Fitting a minibinder to calmodulin-like protein 4

This site on calmodulin-like protein 4 poses a mixed chemical problem: a binder must cover greasy helical surfaces while accommodating the acidic and basic side chains around them. Here a 75-residue minibinder of three helices meets it mainly through the first two. All structures and effects are computed rather than measured, each effect reflecting how a structure prediction model rates the interface.

Target sequence: QAKFLSQDQINEYKECFSLYDKQQRGKIKATDLMVTMRCLGASPTPGEVQRHLQTHGIDRNGELDFSTFLTIMHMQIKQEDPKKEILLAMLMADKEKKGYIMASELRSKLMRLGEKLTHKEVDDLFREADIEPNGKVKYDEFIHKITLPTEDY

Starting binder: MKKEIFKLYRKARRILRYMIENKILSEDFGDLILVAFVKLYLIYKSLNTSSPEEIKKKIKKMEDFLESIMEKVEQ

Each variant edits the best design so far and is compared with it. Only edits that bring a predicted gain are carried forward.

The first variant combines L25F, in the loop after helix 1, with K61R in helix 3, and gives a predicted loss. Binder Phe25 keeps leucine's contact with target Met92 but loses Ala89, while binder Arg61 preserves the salt bridge to target Glu115. The ring may be too bulky for this loop, though neither edit is tested alone.

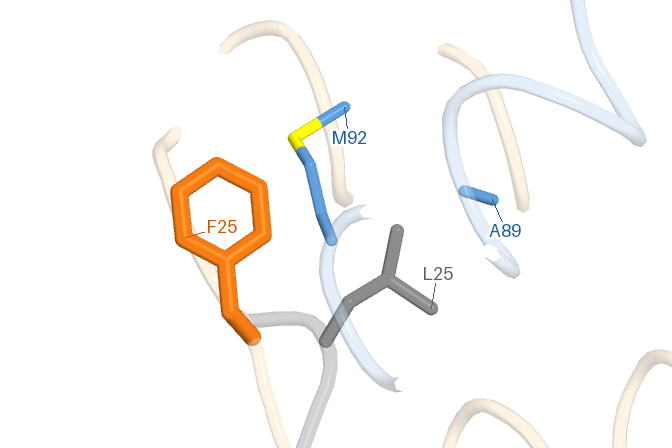
L25F beside target Ala89 and Met92, with the old side chain gray, the new one orange and target residues blue. The close-ups each come from a single predicted structure, whose polar contacts are dashed; the text counts only contacts that most of the models share.

D31N and Y41F, both in helix 2, bring a predicted loss. Binder Asn31 trades a salt bridge to target Lys109 for contact with Leu113. Binder Phe41 still lies against target Leu125, Glu128 and Ile146, but lacks the hydroxyl that hydrogen-bonded to Glu128. Either missing polar link could be responsible.

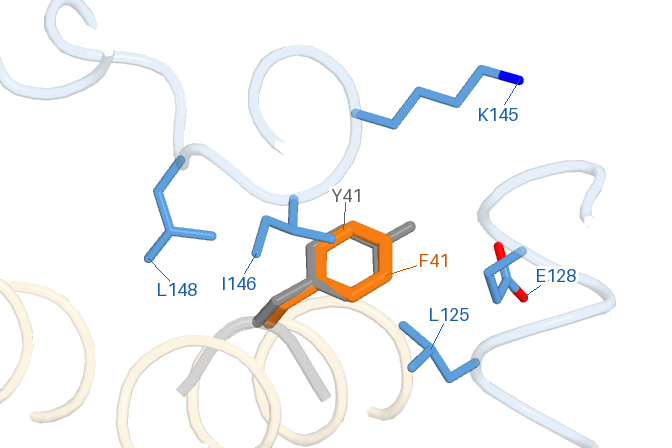
Y41F among target Leu125, Glu128 and Ile146.

With S26N, F37L and K61F, the prediction is essentially unchanged. Binder loop residue 26 still only grazes target Ala93, and the smaller Leu37 in binder helix 2 still reaches target Ile86. Binder Phe61 touches target Glu115 without the former salt bridge, suggesting that this charge pair is dispensable here.

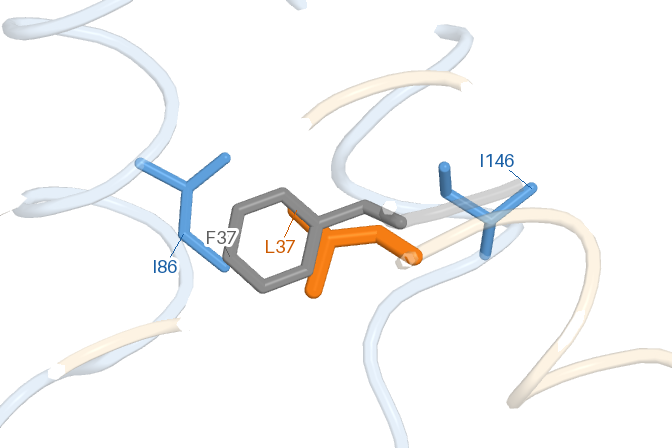
F37L near target Ile86 and Ile146.

R13E and R17E reverse two charges on helix 1, and the predicted loss is large. Binder Arg13 had paired with target Glu80 and Glu85, and binder Arg17 with target Glu48 and Glu85, besides hydrogen-bonding to the Ser43 backbone. These links vanish, and binder Glu17 sits near target Glu85. Repulsion has probably replaced attraction at this acidic patch.

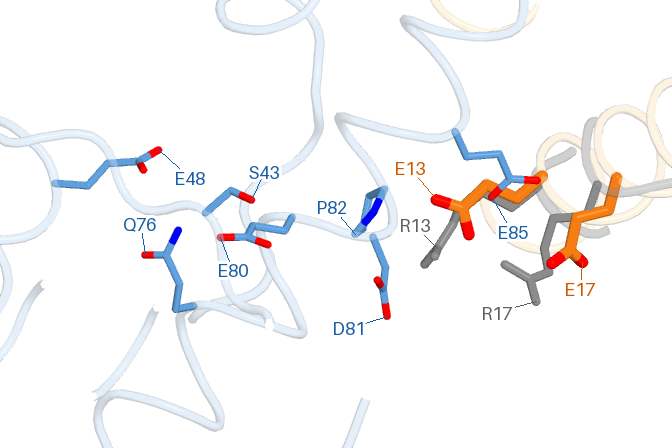
R13E and R17E with target Ser43, Glu48, Glu80 and Glu85.

K2N, R14Q and I20R, all in helix 1, make no appreciable predicted difference. Binder Gln14 removes a positive charge near target Arg38 and hydrogen-bonds to the backbone there. Binder Arg20 keeps target Met92 but gives up Leu88 and Ala89, while binder position 2 was hardly engaged. Benefits and costs may cancel.

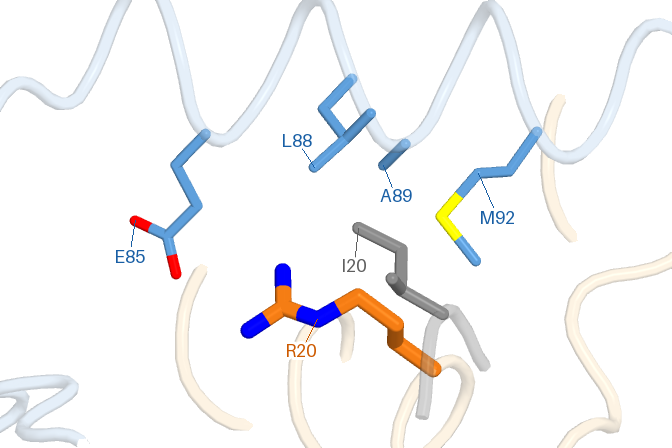
I20R beside target Leu88, Ala89 and Met92.

R13T, R14S and Y41W also leave the prediction about level. Binder Thr13 forfeits arginine's salt bridges, but binder Ser14 hydrogen-bonds to the target's Ser43 backbone. Binder Trp41 reaches target Leu148 and exchanges the hydrogen bond to Glu128 for one to the Lys145 backbone. These additions may offset the lost charge pairs.

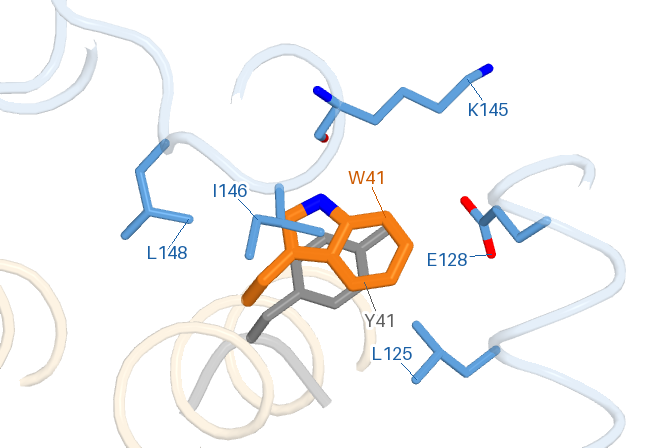
Y41W among target Glu128, Lys145 and Leu148.

E21D and L25V shorten side chains in helix 1 and the following loop, yielding a predicted gain. Binder Glu21 rested against target Thr45, whereas binder Asp21 forms a salt bridge with target Arg51, despite the like charge of nearby Glu48. Binder Val25 retains target Met92 and loses Ala89. The new charge pair is a plausible cause, though not isolated. Both edits enter the best design so far.

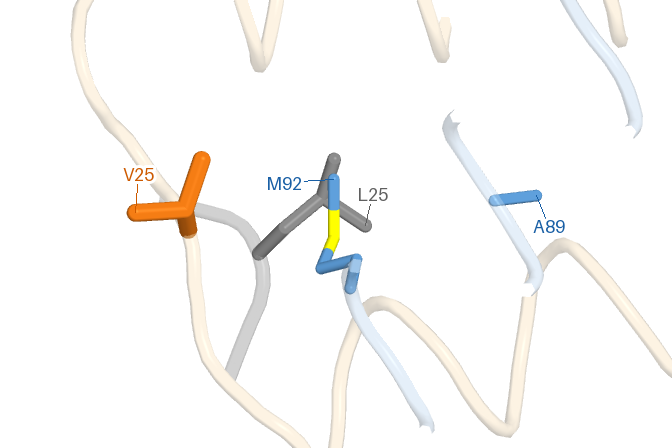
L25V beside target Ala89 and Met92.

A large predicted loss follows G30S and K45L in helix 2. Binder Ser30 gains a hydrogen bond to the target's Ala89 backbone, but adds a side chain where glycine only skimmed the surface. Binder Leu45 touches target Glu128 yet cannot replace lysine's salt bridge. Crowding, the missing charge or both may outweigh the new bond.

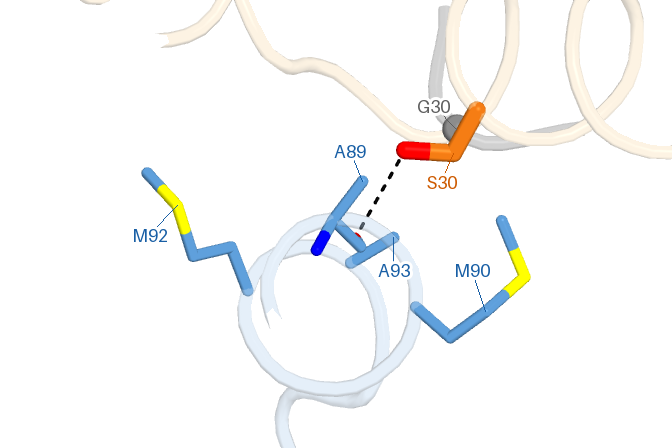
G30S facing target Ala89, Met92 and Ala93.

F29Y in helix 2 and F65Q in helix 3 produce a predicted loss. Either ring at binder position 29 only brushes target Met92, while binder Gln65 loses phenylalanine's packing against target Gly114. Glycine leaves its backbone exposed, and a flat ring may cover it better than a flexible polar chain.

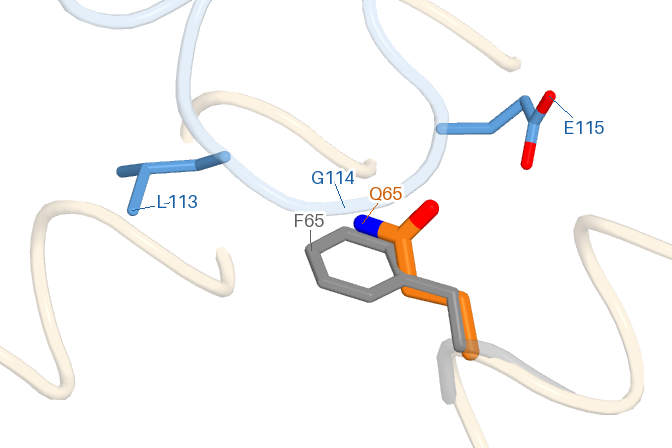
F65Q near target Leu113, Gly114 and Glu115.

For S26T, L34F and V35A, the result is a predicted loss. Binder Thr26 stays peripheral, and binder Phe34 extends beyond target Met90 to Ile86, Leu106 and Phe142. Binder Ala35, however, loses target Lys109 and Leu110, keeping only Leu113. Added bulk at one position may not repay a gap at the next, or the ring itself may fit poorly.

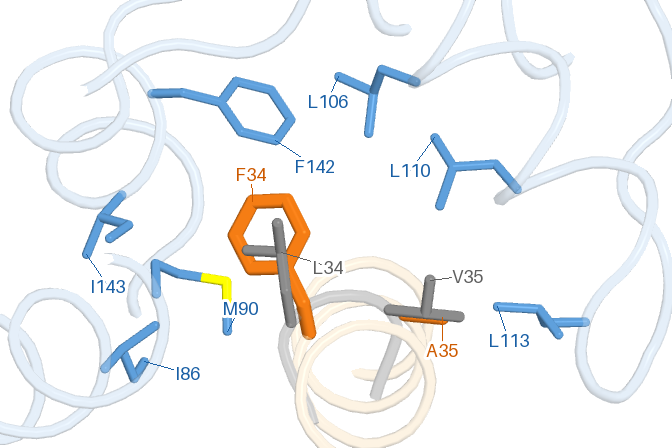
L34F and V35A among target Met90, Leu106, Leu110 and Phe142.

K2F, R13Q and Y41H together incur a large predicted loss. Binder Phe2 scarcely meets the target, and binder Gln13 loses the salt bridge to target Glu85. Binder His41 keeps target Ile146 but loses Leu125, Lys145 and the hydrogen bond to Glu128. A charged anchor and an aromatic one appear to weaken at once.

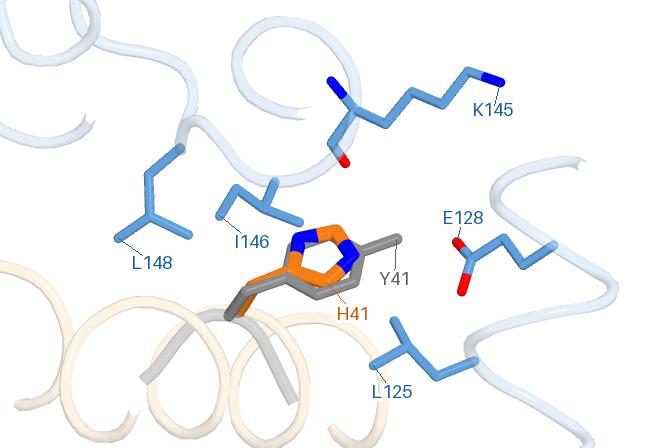
Y41H among target Leu125, Glu128 and Ile146.

Pairing L16F in helix 1 with F37L leads to a predicted loss. Binder Phe16 adds contacts with target Leu88 and Met92, while binder Leu37 keeps target Ile86 but loses Ala89. F37L appeared earlier in a neutral variant, which casts some suspicion on the larger residue at 16, although the background differs.

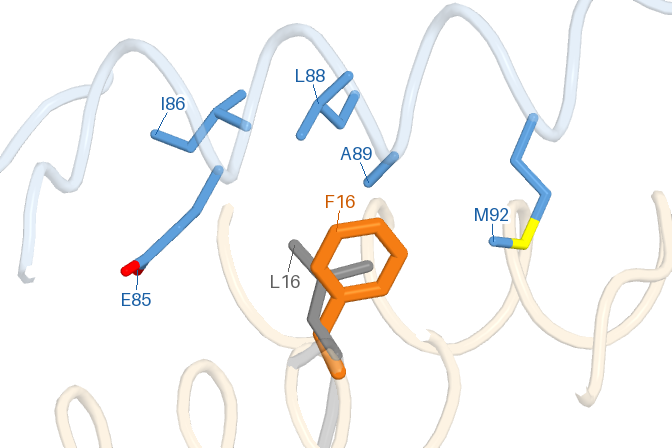
L16F beside target Glu85, Leu88, Ala89 and Met92.

I5K, F29M and D31N register a predicted loss. Binder positions 5 and 29 have little target contact before or after. Binder Asn31 still touches target Lys109, but without a salt bridge. Both variants containing D31N fare worse, which suggests, without proving, that the negative charge matters.

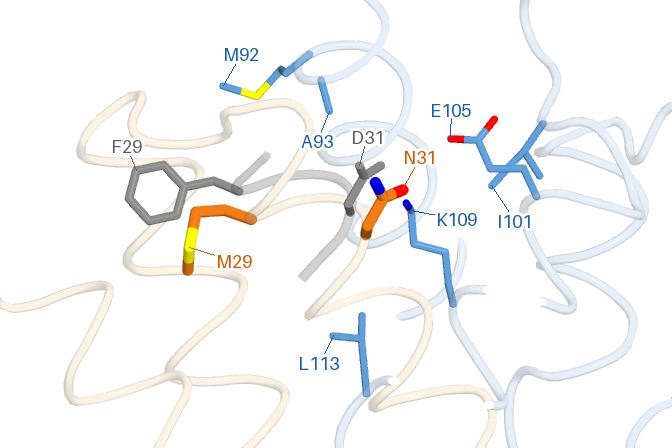
D31N and F29M with target Met92, Lys109 and Leu113.

I20V, E27Q and V73A, one in each helix, deliver a predicted gain. Binder Gln27 keeps glutamate's contact with target Ala93, adds Lys95 and hydrogen-bonds to the Ala93 backbone. An amide can donate a hydrogen bond where a carboxylate cannot, which may explain the gain. Binder Val20 remains marginal to the interface and Ala73 outside it, but either could contribute. All three edits are kept.

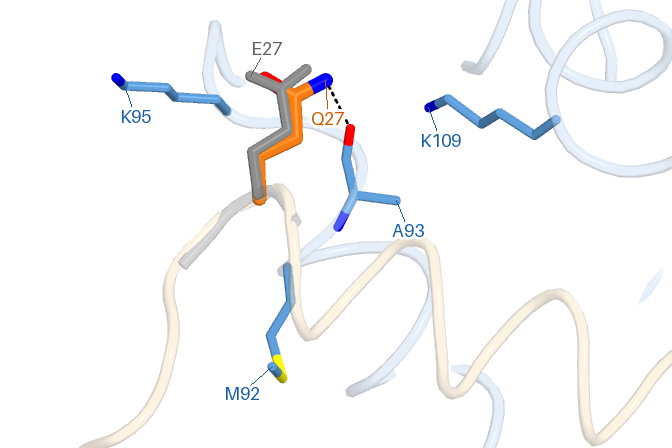
E27Q beside target Ala93 and Lys95.

R14Y, D21G and L34F come out as a predicted loss. Binder Tyr14 removes the like charge near target Arg38 but loses a hydrogen bond to Ser43. Binder Gly21 gives up the salt bridge to target Arg51 and may loosen its own helix. Binder Phe34 again reaches target Leu106 and Phe142, and again the broader packing comes without an overall benefit.

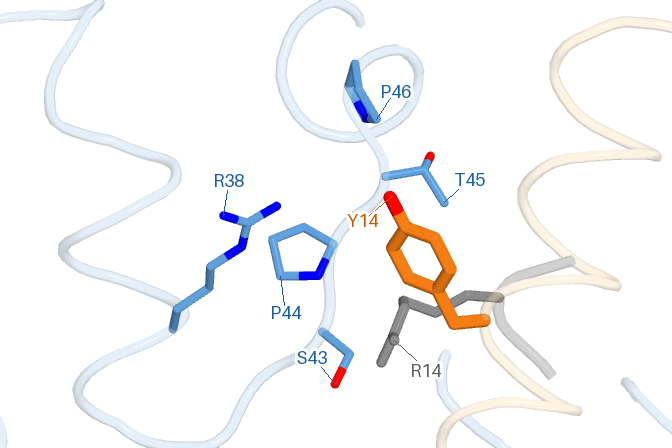
R14Y near target Arg38, Ser43 and Thr45.

With G30M and K61I comes a large predicted loss. Binder Met30 presses against target Ala89, Met90 and Ala93, and binder Ile61 loses the salt bridge to target Glu115. That bridge also disappeared in a neutral variant, whereas both variants replacing binder Gly30 suffer badly. The likelier explanation is that a side chain here obstructs the close approach of the helices.

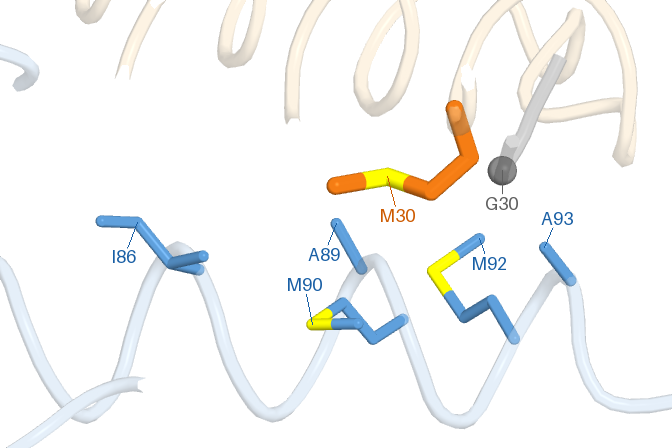
G30M facing target Ala89, Met90 and Ala93.

The best design overall carries I20V, E21D, L25V, E27Q and V73A. It shows a predicted gain over the start, and its interface is modelled with confidence.

Final binder: MKKEIFKLYRKARRILRYMVDNKIVSQDFGDLILVAFVKLYLIYKSLNTSSPEEIKKKIKKMEDFLESIMEKAEQ

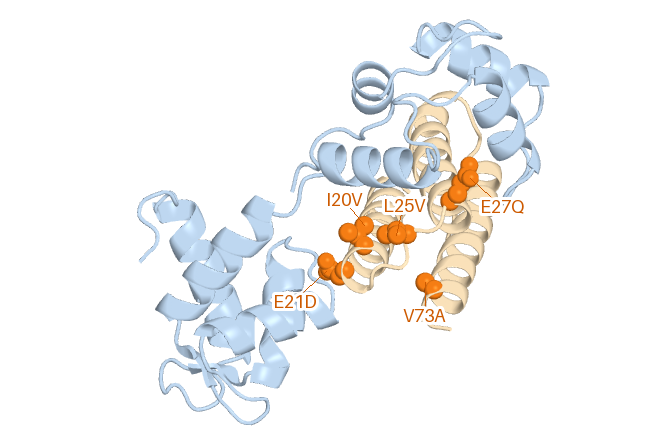
The final complex, with the target pale blue, the binder pale orange and side chains that differ from the start as orange spheres.

On binder helix 1, the predictions favor matching local charge: Arg13 and Arg17 toward the target's acidic patch around Glu85, and Asp21 toward target Arg51. Just beyond, they favor a compact binder Val25 against target Met92 and a hydrogen-bond donor, binder Gln27, beside target Ala93. Because edits came in groups, these individual preferences remain inferences.

Along helix 2, the favored binder covers the target's greasy surface with Leu34, Val35, Phe37 and Val38, and places a large aromatic capable of hydrogen bonding at position 41. Binder Asp31 and Lys45 flank this strip, pairing with target Lys109 and Glu128 respectively, while binder Phe65 covers target Gly114 from helix 3. The predictions argue against acids at binder positions 13 and 17, removing the flanking charges and replacing Gly30. They also give no support to larger rings at 16, 25 or 34, even where those touch more of the target.